Mutations of a minibinder against Brevibacillus YbgC

The starting design is a 70-residue minibinder with five strands and a helix, modelled against the acyl-CoA thioester hydrolase YbgC from Brevibacillus. Every structure and binding outcome here is computed, and none is measured.

Target sequence: MNPAFYHTYQLRVRYSETDQMQIVYHANYLTWFELGRTEYIREVAGISYKGVEEKGVLLPVTNATLSFHSPARYDDEIEIRTFIEHITPIRMNFGYEIYRVNDNKLLVSGKTEHVFTNPQIKPIRLPKVIPELYSCLQAEHEKYLG

Starting binder sequence: DEVEFERDGYFVVGRTSNEDYIALFYRVGDLYNVAILIRESENKATLKPKPFVKTEEDAEKEAREVLRAQ

Here is the predicted structure of the unmutated complex.
């Protein structure tokens, strides 16, 4: 496995994230995807998502898909693996794989699609607003391709 | 109409016992996006965004209407 291919974030499933049968709610995986991409940007570019917003750029989700392979359950320790599938000056797509740490079993995979916007939700070109962020993300995406 | 909305991290979600359709909303800058998570098959779901609204109150109202329409 190539460590530069993806970035990781680990957590333990809390009771509040599960239904009465201790199975993680499907919508909760979207929250874990958000954690994954937020930490991805922090690690790759040294800026928080809040910092990106303070520089005038938002990253609204325009589409997302989830594939459920096996359920996550209360008290599982999971690893969120996040990577950039595609990036252009105006759009970015993240991919995600969620594994149970104990047995390294793939539980859920998915993707989110984003557009770079200003605070009024109008599309912008990221290299023109935060060029150093775009350069970092583009360079990390090239590692995914190799 | 009996759906309760609860915060689940970044998202505020309306859950029923049937998870085929889950309405949710979340803040994007000073606006709110509303979306519906649709179970496409036994092992796949897709999120469909709706137009942005200005307030959290409007977002919850829109999310409830989107869920009811299913």
């Amino acid at each position: 496995m190539n460590p530069a291919f993806y970035h990781t974030y680990q957590l333990r499933v809390r009771y509040s994230e599960t239904d009465q049968m201790q199975i993680v709610y499907h919508a909760n995986y979207l929250t874990w995807f958000e954690l994954g991409r937020t930490e991805y940007i922090r690690e790759v570019a040294g800026i928080s998502y809040k910092g990106v917003e303070e520089k005038g750029v938002l990253l609204p989700v325009t589409n997302a898909t989830l594939s459920f392979h096996s359920p996550a359950r209360y008290d599982d320790e999971i690893e969120i693996r996040t990577f950039i599938e595609h990036i252009t000056p105006i759009r970015m797509n993240f991919g995600y794989e969620i594994y149970r740490v104990n047995d390294n079993k793939l539980l859920v995979s998915g993707k989110t699609e984003h557009v770079f916007t200003n605070p009024q939700i109008k599309p912008i070109r990221l290299p023109k607003v935060i060029p150093e962020l775009y350069s970092c993300l583009q360079a990390e995406h090239e590692k995914y391709l190799g | 109409d009996e759906v309760e909305f609860e915060r689940d991290g970044y998202f505020v979600v309306g859950r029923t016992s049937n998870e085929d359709y889950i309405a949710l909303f979340y803040r994007v800058g000073d606006l709110y996006n509303v979306a519906i998570l649709i179970r496409e098959s036994e092992n796949k779901a897709t999120l469909k965004p709706k137009p942005f609204v200005k307030t959290e109150e409007d977002a919850e109202k829109e999310a409830r209407e989107v869920l009811r329409a299913q």

The binder's fifth strand runs alongside a target strand, with backbone hydrogen bonds from binder N43, A45 and L47 to target F68, L66 and A64, respectively. Binder F11, I22 and L37 lie against a helical patch around target A27, L30 and T31. Binder V28, L31 and F52 meet the loops bearing target L58, P60 and I121. Mutations are always in the binder, and each trial modifies the incumbent, the best design so far.

Trial 1. L24A shortens a third-strand leucine that grazes target L30, and F52L replaces a fifth-strand ring resting on target P60 and I121. The predicted interaction suffers greatly. No reliable pose emerges. Both mutations remove hydrophobic bulk, which may leave the sheet poorly seated.

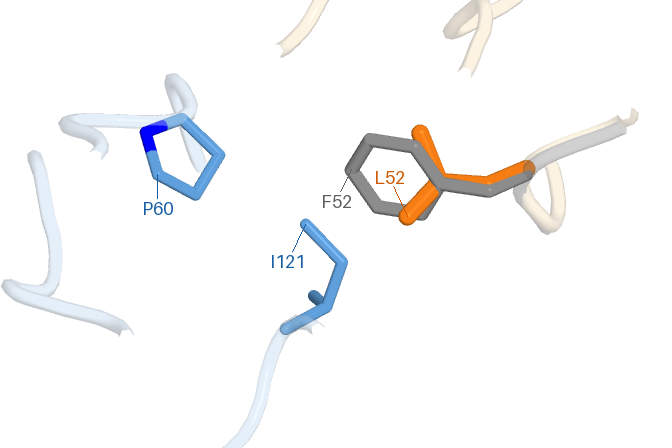
F52L beside target P60 and I121, with the old side chain gray, the new one orange and target residues blue. The close-ups each come from a single predicted structure, whose polar contacts are dashed; the discussion ignores those that don't recur across predictions.

Trial 2. V28W enlarges a third-strand valine lying against target L58 and P60, while F52V shrinks the ring on target P60 and I121. The pair probably impairs modelled binding severely. The variant has no dependable placement. Tryptophan may crowd the loop, and valine may fall short of the surface that phenylalanine covers.

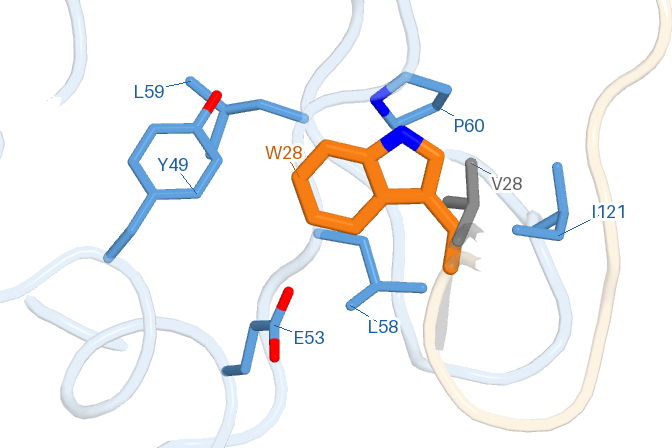
V28W among target Y49, E53, L58, P60 and I121.

Trial 3. K44F alters a fifth-strand lysine that brushes target L66 and F68, and F52L again replaces the ring on target P60 and I121. Predicted binding drops. F44 settles against target T65 and L66, but L52 keeps only target I121, and binder D8 leaves target N28. Every replacement of F52 so far accompanies a setback, suggesting that its broad ring helps span the loops.

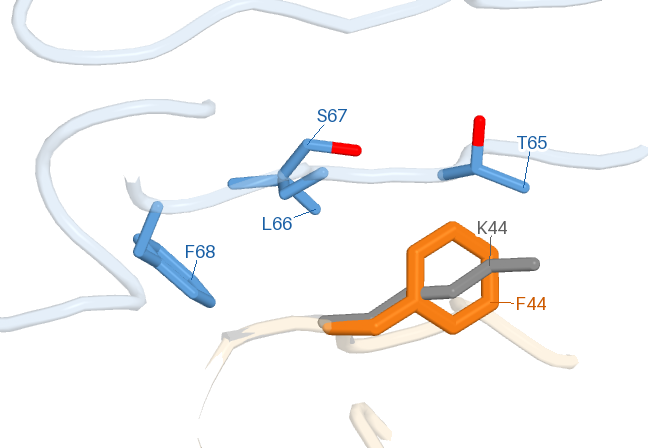
K44F beside target T65, L66, S67 and F68.

Trial 4. N43W changes a loop residue whose backbone bonds to target F68. L47I changes one that bonds to target A64 and nestles against it and target L30. The variant is expected to bind more weakly than the incumbent. Those backbone bonds survive, but I47 misses target L30, and binder D8 loses target N28 and T31. Isoleucine branches nearer the backbone and may lack the reach to bridge strand and helix.

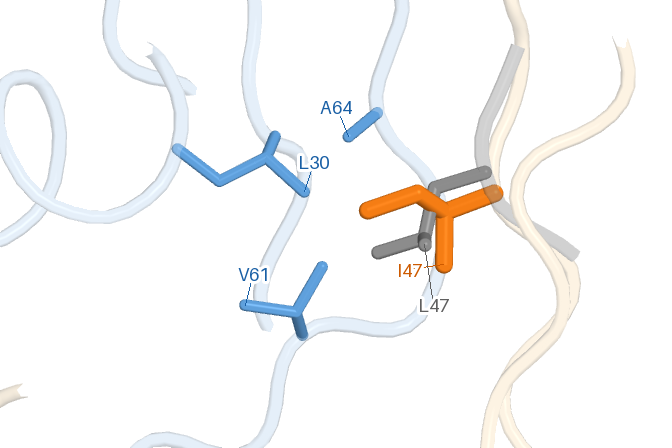
L47I with target L30, V61 and A64.

Trial 5. F11T and R15M alter the second strand, where F11 covers target L30 and T31 and R15 leans on target Y25. The computed interaction suffers. Neither new residue keeps a lasting contact, the binder shifts, and its D8 loses target N28 and T31. Threonine is plausibly too small to cover the helix, although R15M may also contribute.

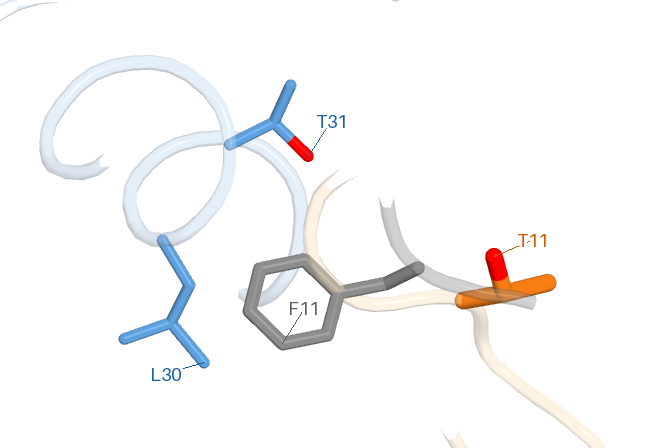
F11T opposite target L30 and T31.

Trial 6. E19W replaces a loop glutamate at the fringe of target Y25, and V28S replaces the valine on target L58 and P60. These mutations probably impair predicted binding badly. The complex cannot be placed with confidence. A serine hydroxyl seems a poor match for nonpolar loop residues, but the added tryptophan could be responsible too.

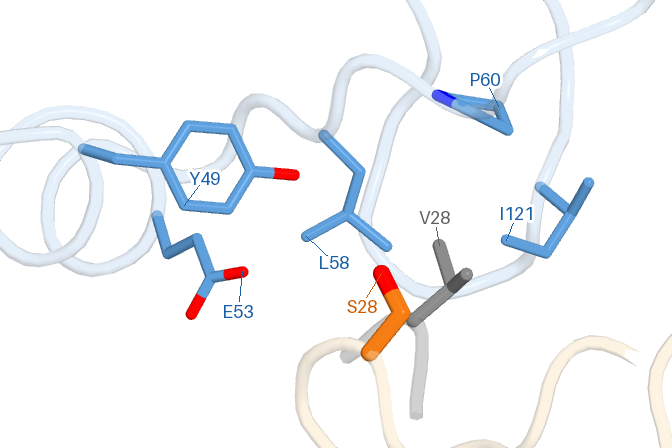
V28S among target Y49, E53, L58, P60 and I121.

Trial 7. G29E changes a loop glycine just touching target E53 and L58. L47P replaces the leucine that meets target L30 and pairs with target A64. Modelled binding drops steeply. No trustworthy pose results. Proline lacks the amide hydrogen used in strand pairing, and the glutamate may be repelled by target E53, so either could disrupt docking.

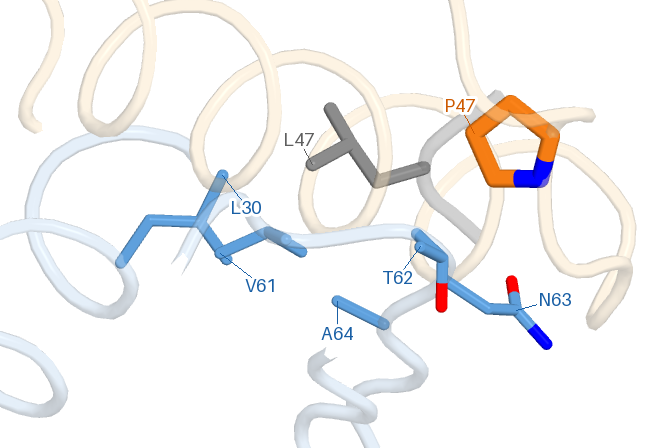
L47P, with the variant laid onto the earlier design's pose, beside target L30 and V61 through A64.

Trial 8. D8F replaces a first-strand aspartate that rests on target N28 and bonds through its backbone to target T31. K44S shortens the lysine brushing target L66 and F68. The variant is predicted to bind more strongly than the incumbent and takes its place. F8 lies against target Y25 and keeps the backbone bond, while S44 only skims target L66, S67 and F68. Burying a ring is probably easier than burying a charge here, though the serine may share the credit.

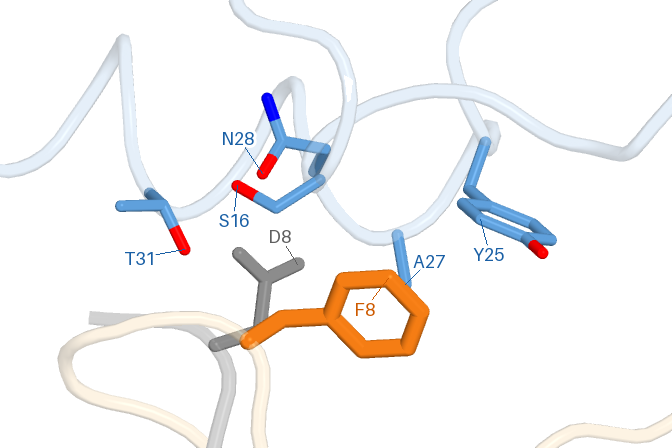
D8F with target S16, Y25, A27, N28 and T31.

Trial 9. V28A trims the valine, which now rests on target L58, and N43D adds a charge where the backbone bonds to target F68. The predicted interaction suffers. D43 keeps that bond, but A28 merely grazes target L58, P119 and I121. Binder D30 gains a hydrogen bond to target Q120, while binder F8, V13 and L47 lose contacts with the target helix. Valine may be the right size here, since larger, smaller and polar replacements all accompany losses.

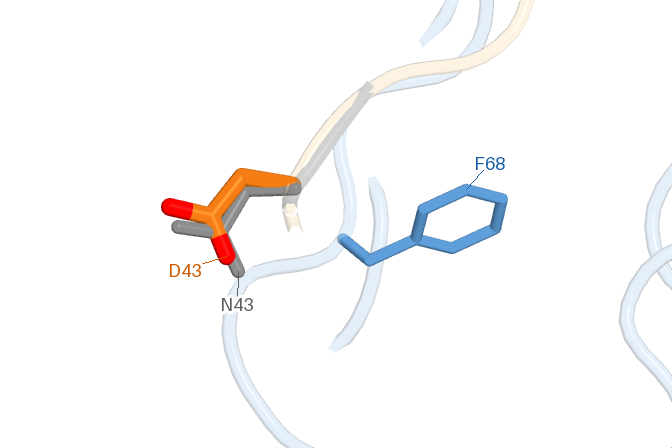
N43D beside target F68.

Trial 10. R15N shortens the arginine on target Y25, and A45I enlarges an alanine that pairs with target L66 and sits against target F68. The combination probably impairs computed binding substantially. N15 touches target V24, and I45 adds target I23 and H26. However, binder R39 loses its hydrogen bond to target H26, and binder V13 and L47 leave target A27 and L30. The isoleucine may wedge the surfaces apart despite its extra contacts.

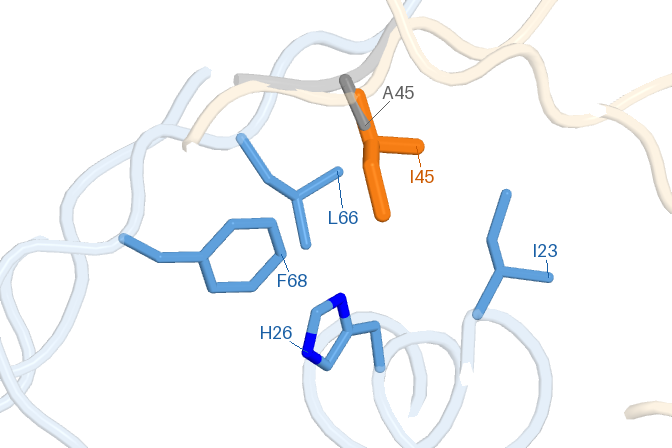
A45I among target I23, H26, L66 and F68.

Trial 11. L31F and N33Q alter the fourth strand, where L31 rests on target I121 and N33 just reaches target V61. Predicted binding rises, and the variant becomes the incumbent, retaining F8 and S44. F31 stays on target I121, and Q33 forms a hydrogen bond to the backbone of target V61, although binder F8 loses its bond to target T31. Glutamine's extra methylene probably brings its amide within reach, but the two mutations are not tested apart.

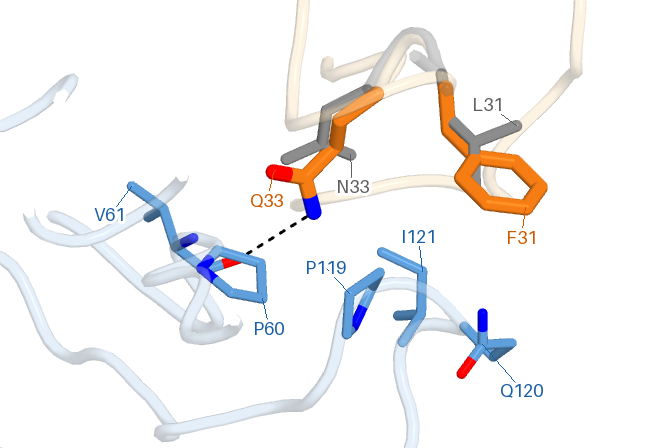
L31F and N33Q with target P60, V61, P119, Q120 and I121.

Trial 12. F8M replaces the ring now lying on target V24, and Q33Y replaces the amide bonded to target V61. The variant is expected to bind far more weakly than the incumbent. The pose moves, leaving M8 grazing target E34 and Y33 against target P60 and I121. Binder F52 loses target P60, and binder F11 loses target L30 and T31. Tyrosine may compete with F52 for space, while methionine may anchor less well than a ring.

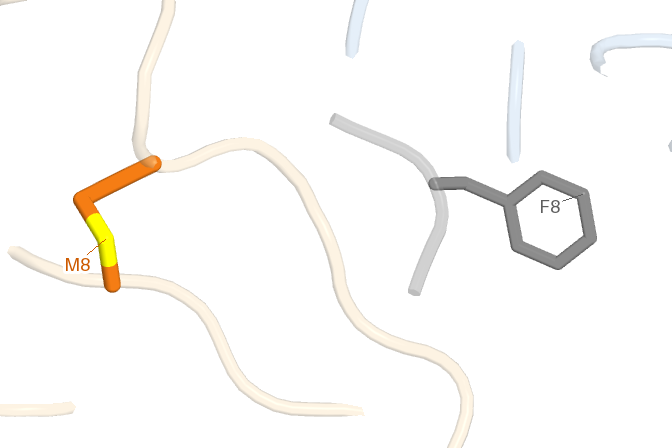
F8M, with the old binder laid onto the new pose and no target residue close enough to draw.

Trial 13. E62K and V66I alter the binder's helix, where neither residue has a lasting target contact. The modelled interaction is essentially unaffected, and the incumbent stands. Both new residues also stay clear of the target, which presumably explains why even a charge reversal is tolerated.

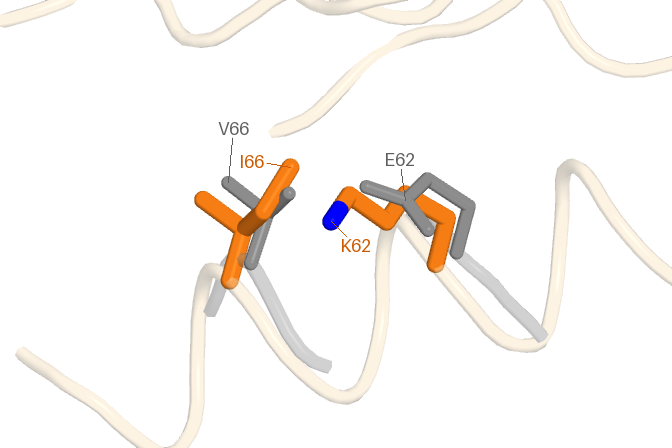
E62K and V66I, with no target residue close enough to draw.

Trial 14. F8Y adds a hydroxyl to the ring on target V24, and I22L changes a third-strand residue now against target I23. They probably make little difference to predicted binding and are not kept. Y8 lies on target Y25 and restores the backbone bond to target T31, while L22 only brushes target A27. Either aromatic ring appears to suit position 8.

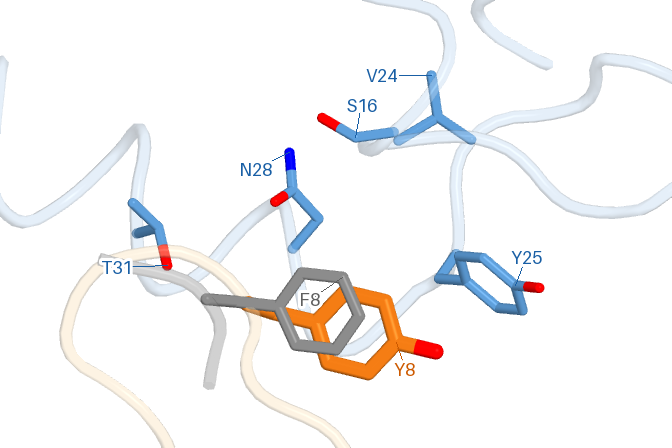
F8Y with target S16, V24, Y25, N28 and T31.

Trial 15. S44T and T46Y change fifth-strand residues that skim target L66 and F68, and target N63 through T65, respectively. Computed binding stays about level, so the incumbent remains. T44 still makes only glancing contact. Y46 settles on target T65, but binder L47 loses target L30, so the gain and loss may cancel.

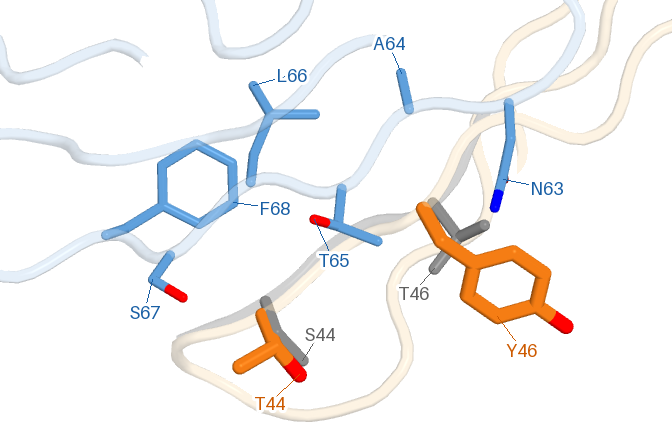
S44T and T46Y along target N63 through F68.

Trial 16. D20A changes a loop residue with no persistent target contact, and S44D charges the serine beside target L66 and F68. The variant is predicted to bind much more weakly than the incumbent. A20 stays free, and D44 forms a hydrogen bond to target S67, but binder F11 slides from target L30 and T31 to target Y25, A27 and N28. The new bond evidently fails to compensate, and the contacts do not explain why F11 moves.

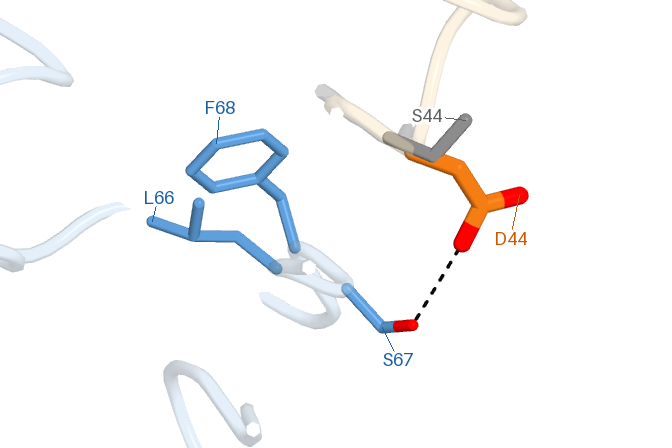
S44D beside target L66, S67 and F68.

Trial 17. Q33I removes the amide bonded to target V61, and N43L replaces the asparagine whose backbone bonds to target F68. The predicted interaction suffers severely. The binder finds no convincing placement. Isoleucine cannot reproduce glutamine's side-chain bond, and leucine may fit the loop's backbone shape less well than asparagine.

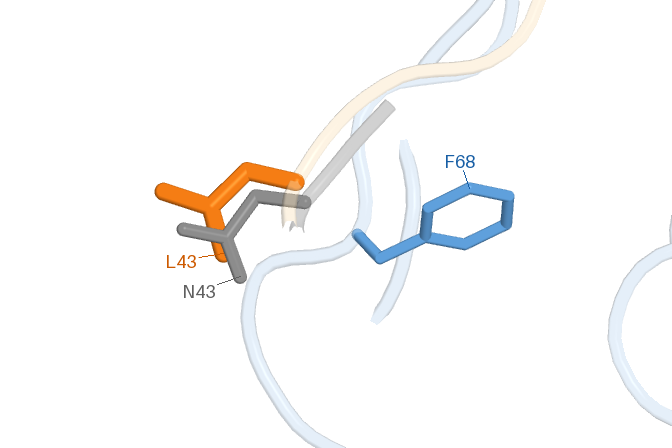
N43L beside target F68.

Trial 18. I22K replaces the isoleucine on target I23, and F31V shrinks the ring on target I121. The pair probably leaves modelled binding much the same and is not carried forward. K22 makes no lasting contact, V31 still meets target I121, and binder F8 regains its backbone bond to target T31. A ring at position 31 seems dispensable, which points tentatively to Q33 as the source of the gain in trial 11.

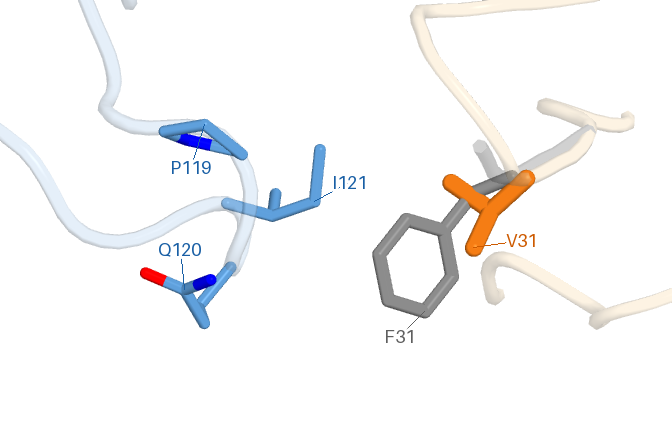
F31V with target P119, Q120 and I121.

Trial 19. S44R lengthens the serine skimming target L66 and F68, and P49F replaces a fifth-strand proline resting on target T62. Predicted binding drops sharply. R44 only brushes target T65 through F68, while F49 spreads over target V61, T62 and N63. Despite that wider contact, losing proline's rigidity or adding bulk along the paired strand may disturb the fit.

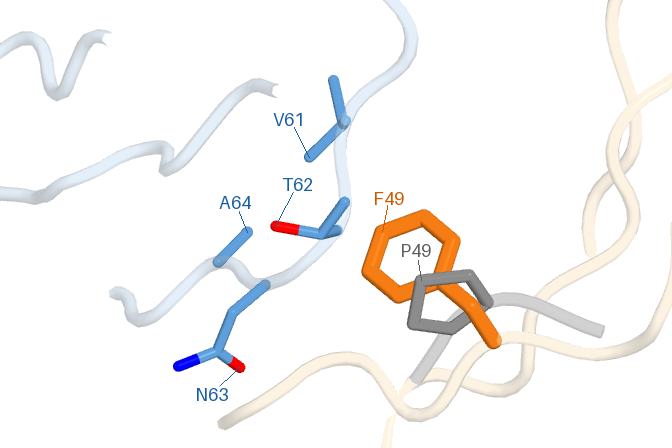
P49F beside target V61, T62, N63 and A64.

The best design overall comes from trial 11 and carries D8F, L31F, N33Q and K44S. It is predicted to bind far better than the starting design, with a confidently modelled interface.

Final binder sequence: DEVEFERFGYFVVGRTSNEDYIALFYRVGDFYQVAILIRESENSATLKPKPFVKTEEDAEKEAREVLRAQ

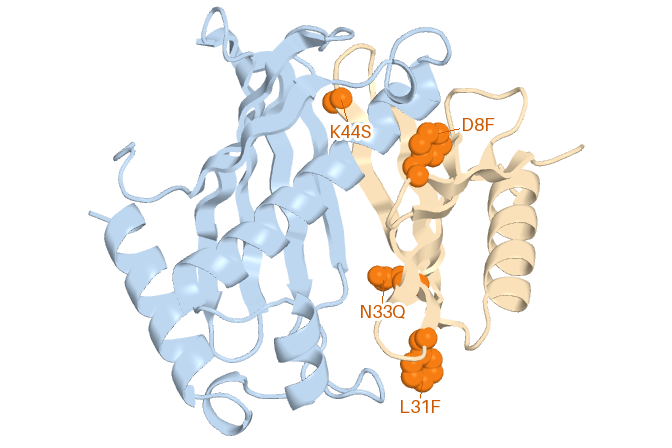
The whole final complex, with the target pale blue, the binder pale orange and side chains that differ from the start as orange spheres.

The predictions favor a binder that pairs with the target strand while covering the neighboring helix and loops. Because mutations come in pairs, preferences at single positions remain inferences. Binder positions 43, 45 and 47 supply the backbone bonds to target F68, L66 and A64. The favored side chains along this stretch are asparagine at 43, small neutral serine or threonine at 44, alanine at 45, leucine reaching target L30 at 47, and proline at 49.

On the helical side, the models favor an aromatic residue at binder position 8 near target V24 and Y25, phenylalanine at 11 over target L30 and T31, and arginine at 15. At the target loops, they favor valine at 28 against L58, a hydrophobic residue at 31 against I121, phenylalanine at 52 across P60 and I121, and glutamine at 33 bonding to the V61 backbone. Binder positions 22, 46, 62 and 66 appear tolerant.

The changes to avoid, by these predictions, are shrinking F11 or F52, resizing V28, losing the Q33 amide, placing proline at 47, enlarging A45, and putting bulk or charge at 44. Added contacts alone are a poor guide, particularly when they come at the cost of the binder's hold on the target helix.